Scientist: The target is a bacterial homing endonuclease LAGLIDADG domain-containing protein, or possibly one domain of it.

Target sequence: MTLGSFVRKRKYLFWSTKNYDGLSKEAVVEGILNYGDMNDVRELISLLGIQVVAKIFHEQTNRPRINYRPEVKNYFQLYFQKYA

Starting binder sequence: MEGIIEEIEKLAKQLKKAYQELLKLMESGKESDDELFKKAKSIGGPSSTMVFLLRELAKNGELSKEIRRDLIYAATKLDEELALKVLKEIKKEQ

Predicted complex (target, then binder):
């Protein structure tokens, strides 16, 4: 499964773009962690690997401006602490 | 200013306790990740309120530039423990 095909199955989660194949790994991670359910998260991890997803998440939450909802950020900090 | 500080403290302590409990549940393996994610989402209101109040408190010109910067940083990082530390510093100055 390619990243583009993964995103196209979940268009309802990427409402701010029309170029699904042009989304970066970083944009997909942000969208799925913010708005997906845990099945979406598990499939993303299966596609990219948990170390890749965790690294992207940590870089995204280490910025001066964080684009995650507070409860999402805090949950996935714990999630990756446990599994990554 | 004192009322805002008290409300931030209440929310930050509530959040810290909730996340400590969530971590314990995750380590125990007694609940599914789906249930834990749902539980984490239920505290979104208190989290957002704390962030808003930190930014409002940071507008208070009576606070030092360093304190105001640290409040904004805690809000930006969504960090309830840092928020509590900064609030302790405000109380020392008073």
């Amino acid at each position: 499964m390619t990243l583009g095909s993964f995103v196209r199955k979940r268009k309802y989660l990427f409402w701010s773009t029309k170029n699904y194949d042009g989304l970066s790994k970083e944009a997909v991670v942000e969208g799925i962690l913010n708005y997906g359910d845990m099945n979406d998260v598990r499939e993303l991890i299966s596609l990219l690997g948990i170390q890749v997803v965790a690294k992207i998440f940590h870089e995204q939450t280490n910025r001066p401006r964080i684009n995650y909802r507070p409860e999402v950020k805090n949950y996935f900090q714990l999630y990756f602490q446990k599994y990554a | 200013m004192e009322g805002i500080i008290e409300e931030i403290e209440k929310l930050a302590k509530q959040l810290k306790k909730a996340y400590q409990e969530l971590l314990k549940l995750m380590e125990s393996g007694k609940e599914s990740d789906d249930e834990l994610f749902k539980k984490a989402k239920s505290i979104g209101g208190p989290s957002s309120t704390m962030v808003f109040l930190l930014r409002e408190l940071a507008k208070n010109g009576e606070l030092s530039k360093e304190i105001r910067r640290d409040l904004i940083y805690a809000a930006t990082k969504l960090d309830e423990e840092l928020a509590l530390k900064v609030l302790k510093e405000i109380k020392k100055e008073q």

All structures and effects on binding here are computed estimates, with no experimental test behind them.

What happens with K77Q, in the binder's third helix?

Colleague: The prediction is essentially unchanged, so the starting sequence remains the working design. K77 hydrogen-bonds to the backbone of target N62 and R63. Glutamine keeps the R63 bond, drops the N62 bond and rests against target I66, while the binder's backbone still bonds to target K73. The trade appears to be an even one.

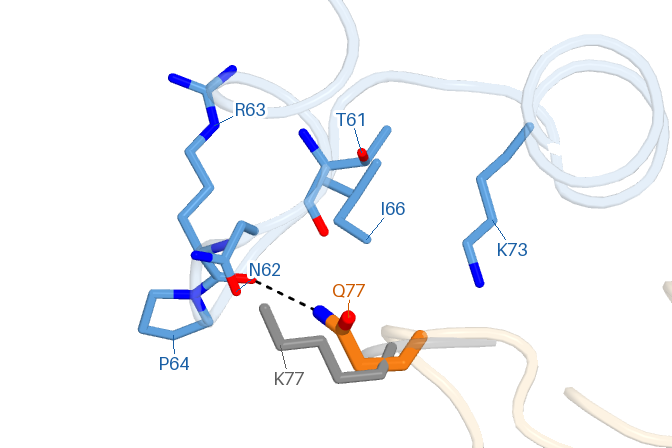
K77Q, with the old side chain in gray, the new one in orange, and target residues including N62, R63, I66 and K73 in blue. Throughout, dashed lines are the polar contacts of just the one model drawn; the discussion ignores those that don't recur across predictions.

Scientist: And F37D, in the second helix?

Colleague: The calculation disfavors it. Binder F37 sits against target M38, Y75 and F76, and with aspartate there the variant cannot be placed reliably. A short, charged side chain is probably a poor substitute for an aromatic ring on such a hydrophobic patch.

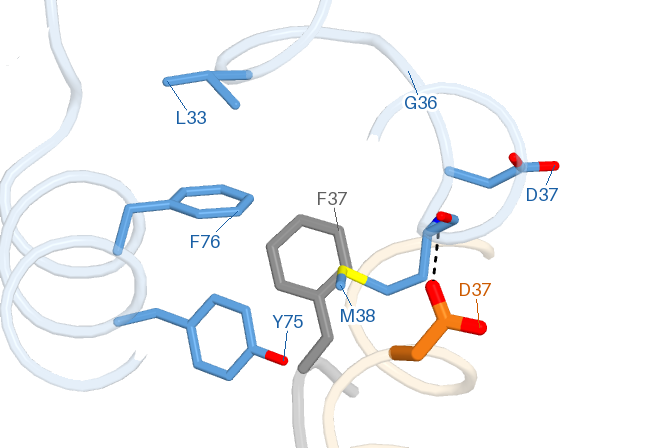
F37D beside target M38, Y75 and F76.

Scientist: How does M26A fare, in the first helix?

Colleague: It comes out behind in the prediction. The methionine lies across target L78, Y79 and K82, and its backbone hydrogen-bonds to K82. The alanine variant has no dependable docked arrangement. Since alanine could offer the same backbone bond, the likely loss is the long nonpolar side chain.

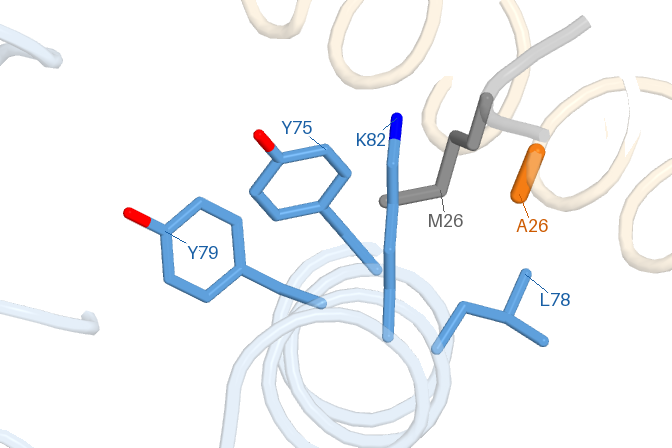
M26A with target Y75, L78, Y79 and K82.

Scientist: What about D33V, early in the second helix?

Colleague: That replacement is expected to hurt. Binder D33 touches target Y83 and hydrogen-bonds to it, while its backbone bonds to target Y75. Valine has no side-chain acceptor for a tyrosine hydroxyl, which may be the cause, but the variant's placement is too uncertain to read new contacts from it.

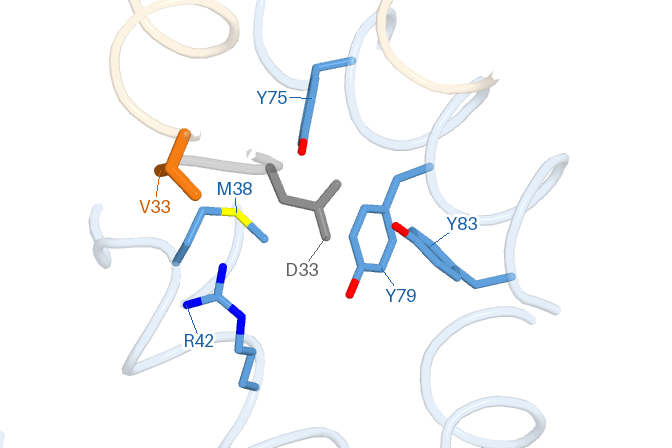
The D33V variant laid onto the earlier design's pose, near target Y75, Y79 and Y83.

Scientist: What does E80D do, in the fourth helix?

Colleague: It ranks about level, and the working design stays as it is. Neither acidic side chain has a lasting contact with the target. Elsewhere, binder K77 gains packing against target I66, and binder K41 comes near the similarly charged target R69, with no evident net effect.

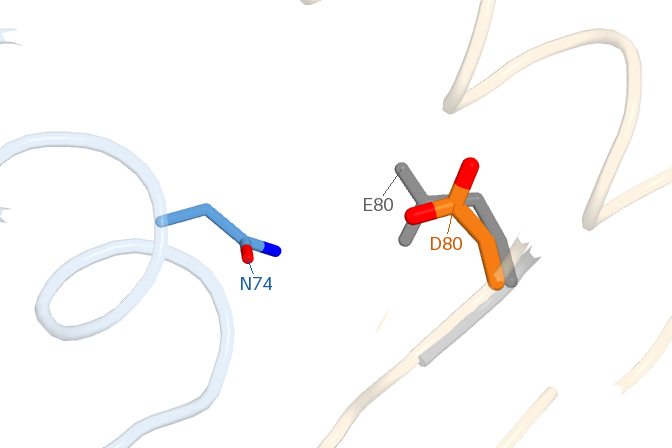
E80D shown with target N74.

Scientist: And T76N, in the third helix?

Colleague: The modelled interface improves greatly, and T76N enters the working design. Threonine rests on target P64. Asparagine instead lies against target R65, and its backbone forms a hydrogen bond with the backbone of target I66. Binder K77 also gains packing on target P64 and I66, although binder R55 now approaches the positive charge of target R65.

Threonine branches at its beta carbon, right beside the main chain, and asparagine does not. The extra freedom may let the binder settle against this target loop and pair backbone to backbone.

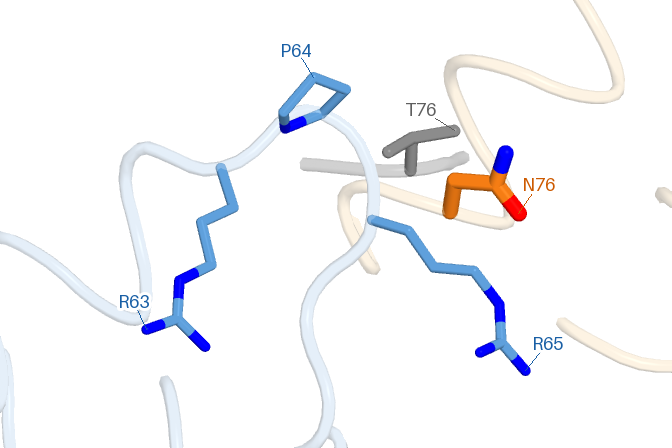
T76N next to target R63, P64 and R65.

Scientist: With that carried forward, what about L78G, in the binder loop after the third helix?

Colleague: This variant is disfavored by the calculation. The leucine nestles among target I66, P70 and K73, with a hydrogen bond from its backbone to K73. Glycine only grazes P70 and K73, and binder K77 loses its packing on target P64. Leucine presumably both fills this space and steadies its neighbor.

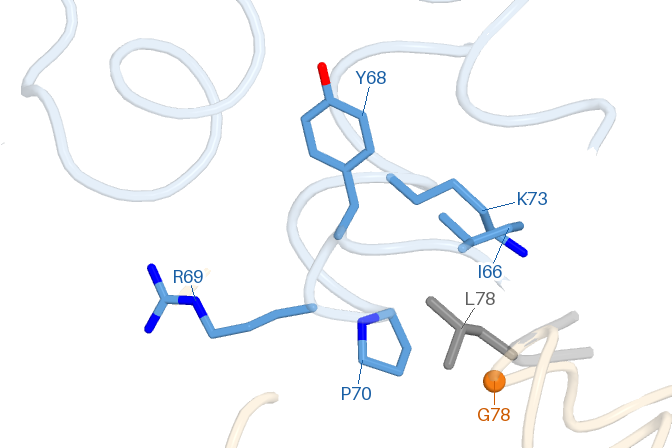
Binder L78G among target I66, P70 and K73.

Scientist: How does Y19K compare, in the first helix?

Colleague: It falls far behind in the prediction. Lysine preserves the tyrosine's packing and hydrogen bond with target N74, but brings a positive charge close to target K73. Binder I43 gains contact with N74, while binder M26 and D33 lose packing on target K82 and Y79, respectively. Charge repulsion is a plausible cause, perhaps compounded by that looser fit.

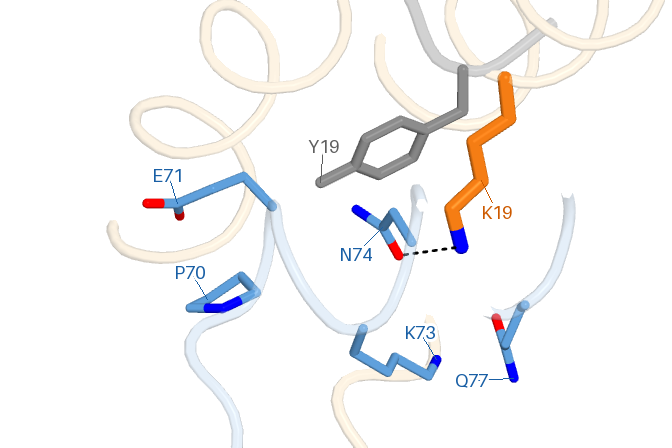
Y19K facing target E71, K73 and N74.

Scientist: What does D33V do now that the binder carries N76?

Colleague: The modelled interface deteriorates sharply. In the working design, D33 contacts target Y79 as well as Y83, and retains its hydrogen bonds to target Y75 and Y83. Valine again leaves the complex without a trustworthy arrangement, so the gain from T76N does not appear to make the aspartate dispensable.

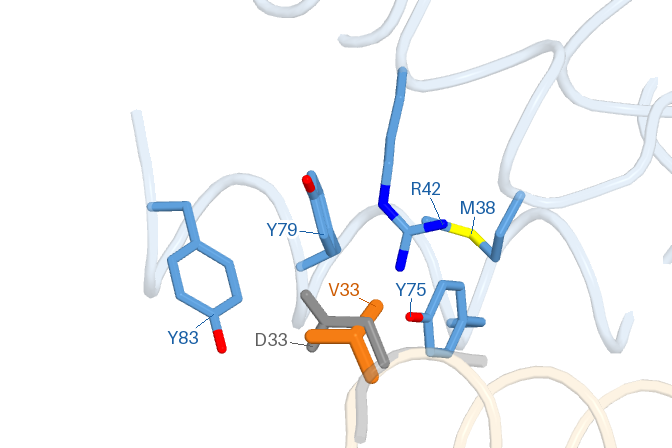
D33V beside target Y75, Y79 and Y83.

Scientist: And D33F at the same position?

Colleague: It is strongly disfavored by the calculation. An aromatic ring could in principle stack with the target's tyrosines, yet no convincing placement emerges. With both a small and a large hydrophobic replacement behind, aspartate's polar group, and probably its bond to target Y83, looks like the important feature.

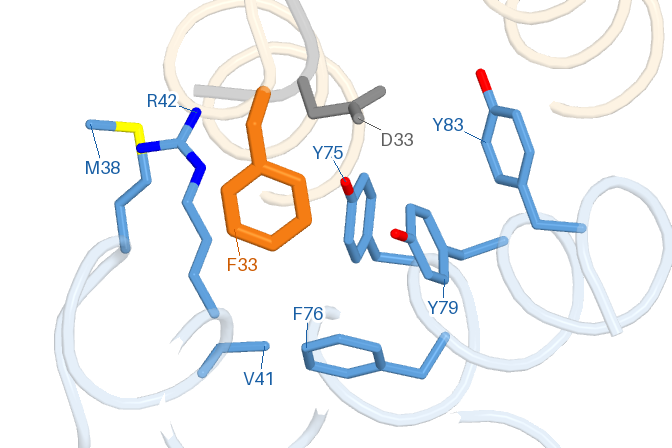
D33F with target M38, Y75, Y79 and Y83.

Scientist: Back in the third helix, what about K77L?

Colleague: That is expected to hurt considerably. Binder K77 now hydrogen-bonds to the backbone of target T61 and R63 and lies along target P64 and I66. Leucine loses all of these, keeping only its backbone bond to target K73. Given the earlier tolerance of glutamine, the site seems to need a flexible side chain with a hydrogen-bond donor at its tip.

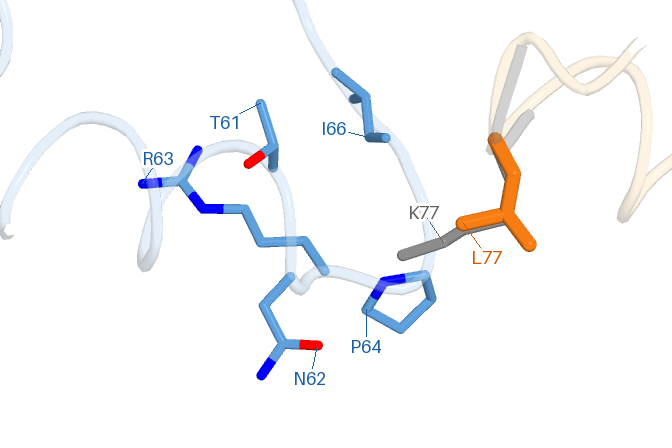
K77L near target T61, R63, P64 and I66.

Scientist: How does N76I fare, one residue earlier?

Colleague: The prediction puts it far behind. Asparagine's contact with target R65 and its backbone pairing with target I66 give way to a complex whose geometry is uncertain. Isoleucine is beta-branched like the original threonine, which fits the idea that branching is awkward here, though lost polarity could also contribute.

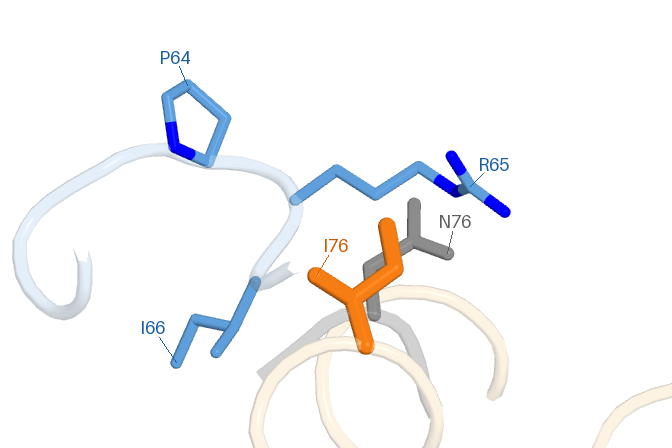
The N76I variant superimposed on the earlier design's pose, with target P64, R65 and I66.

Scientist: What happens with S47V, in the second helix?

Colleague: The modelled interface deteriorates markedly. Serine and valine both touch target P70, so the local contact does not explain it. Farther away, binder D33 loses packing on target Y79, and binder L78 on target I66. Valine may be shifting how the binder sits as a whole.

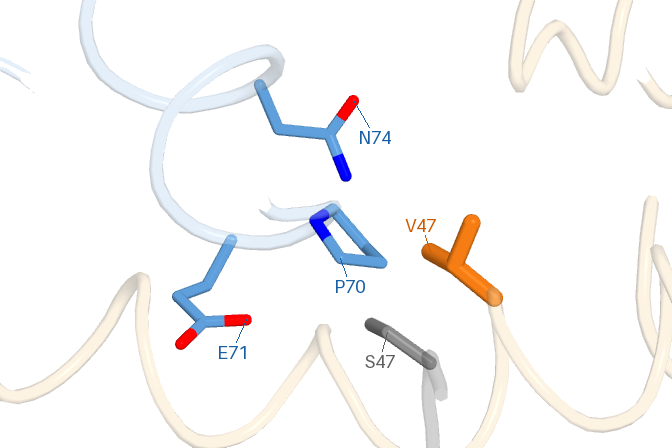
S47V alongside target P70, E71 and N74.

Scientist: And L78W, in the binder's loop?

Colleague: The calculation disfavors it heavily. Tryptophan keeps the contacts with target P70 and K73, including the backbone hydrogen bond, but loses target I66. Binder M26, D33 and N76 also lose packing on target Y75, Y79 and R65, respectively. Glycine seems too small for this space, and tryptophan too bulky to fit without disturbing other contacts.

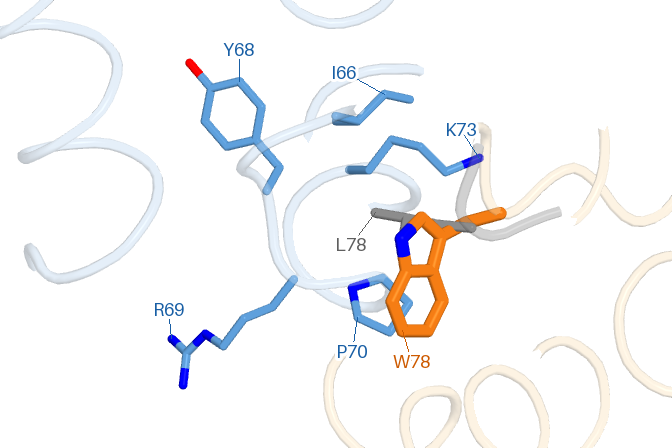
Binder L78W amid target I66, P70 and K73.

Scientist: Returning to the second helix, what about S47Y?

Colleague: It comes out roughly even, so the working design keeps serine. Tyrosine retains target P70 and adds packing and a hydrogen bond with target N74. Meanwhile, binder Y19 loses its own bond to N74 and gains contact with target L78, and binder K77 loses its backbone bond to target K73. These changes may cancel. Because a large ring is tolerated, valine's trouble here is more likely its branched shape than its size.

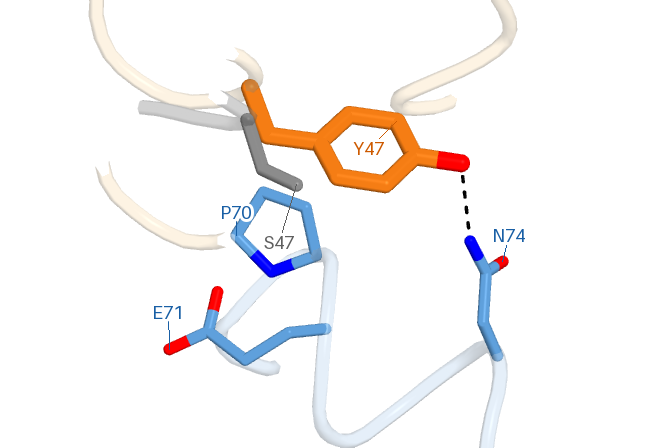
S47Y with target P70, E71 and N74.

Scientist: What does D34F do, near the start of that helix?

Colleague: It is expected to hurt a great deal. Binder D34 leans on target M38 and forms a salt bridge with target R42. Phenylalanine hardly reaches either, and a new contact between binder D33 and target M38 does not compensate. Losing the charge pair is the simplest explanation.

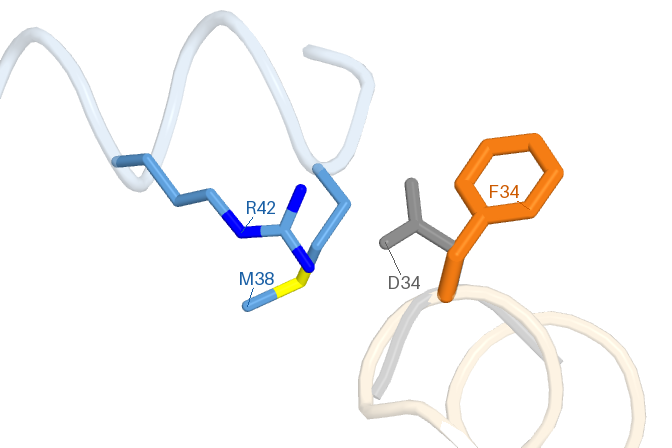
D34F opposite target M38 and R42.

Scientist: How does L23A compare, in the first helix?

Colleague: It comes out ahead in the prediction and joins T76N in the working design. Alanine still touches target L78, as leucine does. Elsewhere, binder S47 gains a hydrogen bond to target E71, while binder Y19 loses its bond to target N74. The smaller side chain may let the helices seat more comfortably, though the contacts alone do not settle why it is favored.

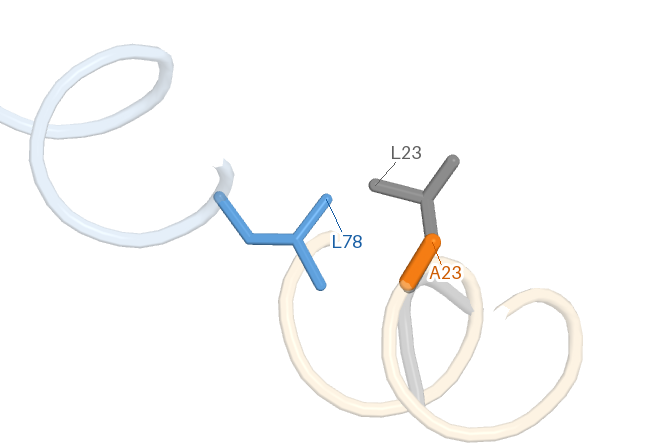
L23A next to target L78.

Scientist: What does K77Q do on this background?

Colleague: Again the prediction hardly moves, and lysine stays. Glutamine hydrogen-bonds to the backbone of target R63 and P64, where lysine uses T61 and R63, and the backbone bond to target K73 persists. Packing on target P64 and I66 is lost, as is that of binder M26 on target K82. A neutral donor apparently serves about as well as a charged one.

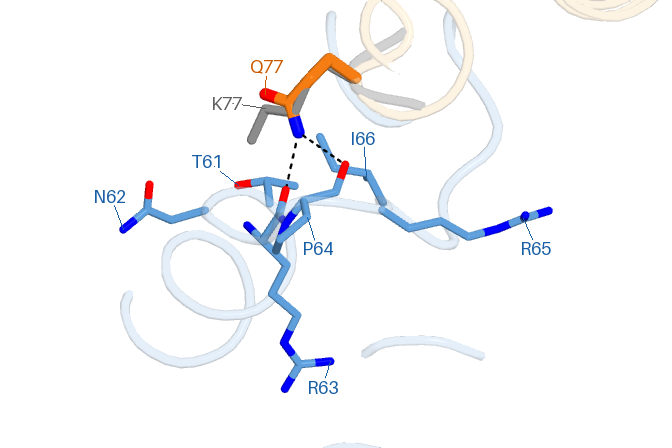
K77Q beside target T61, R63, P64 and I66.

Scientist: And K77R?

Colleague: The calculation has no clear preference, so the replacement is not carried forward. Arginine reproduces lysine's bonds to the backbone of target T61 and R63 and its packing on target P64 and I66, although the backbone bond to target K73 disappears. Lysine, glutamine and arginine can all donate side-chain hydrogen bonds, which probably separates them from leucine.

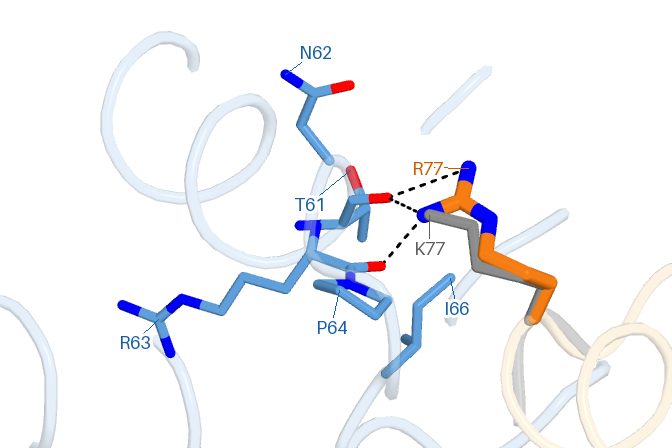
K77R with target T61, R63, P64 and I66.

Scientist: Which design ranks best overall?

Colleague: The L23A/T76N variant, which is far ahead of the start in the prediction and has a confidently modelled interface.

Final binder sequence: MEGIIEEIEKLAKQLKKAYQELAKLMESGKESDDELFKKAKSIGGPSSTMVFLLRELAKNGELSKEIRRDLIYAANKLDEELALKVLKEIKKEQ

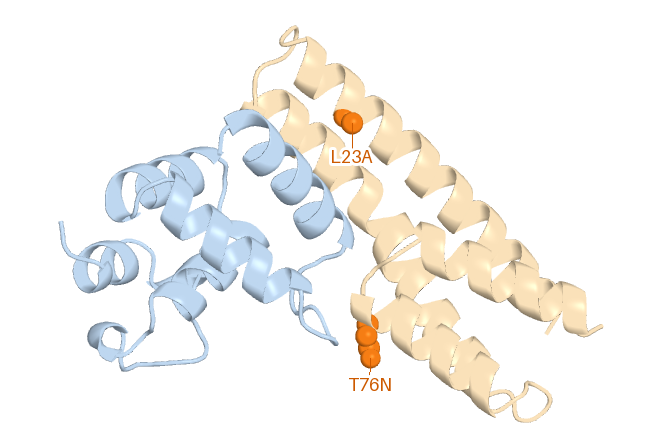
The whole final complex, with the target in pale blue, the binder in pale orange and the L23A/T76N side chains as orange spheres.

Scientist: So what does this target want from a binder?

Colleague: The predictions favor contact with two regions. On the target's helical surface, they favor substantial hydrophobic side chains: binder M26 against target Y75, L78, Y79 and K82, and binder F37 against target M38, Y75 and F76. Beside these they favor acidic residues, with binder D33 bonding to target Y83 and binder D34 pairing with target R42. At binder position 23, small alanine is preferred to leucine.

Around the target loop containing R63 to I66, they favor hydrogen bonds to the backbone and a close fit. That means asparagine at binder position 76, a flexible donor such as lysine, glutamine or arginine at 77, and a medium-sized hydrophobic residue, leucine, at 78.

On the binder, the calculations argue against trimming M26, making F37 acidic, turning D33, D34 or K77 hydrophobic, or making L78 much smaller or larger. They also disfavor the beta-branched residues tried at positions 47 and 76, and a lysine at position 19, where its positive charge sits close to target K73.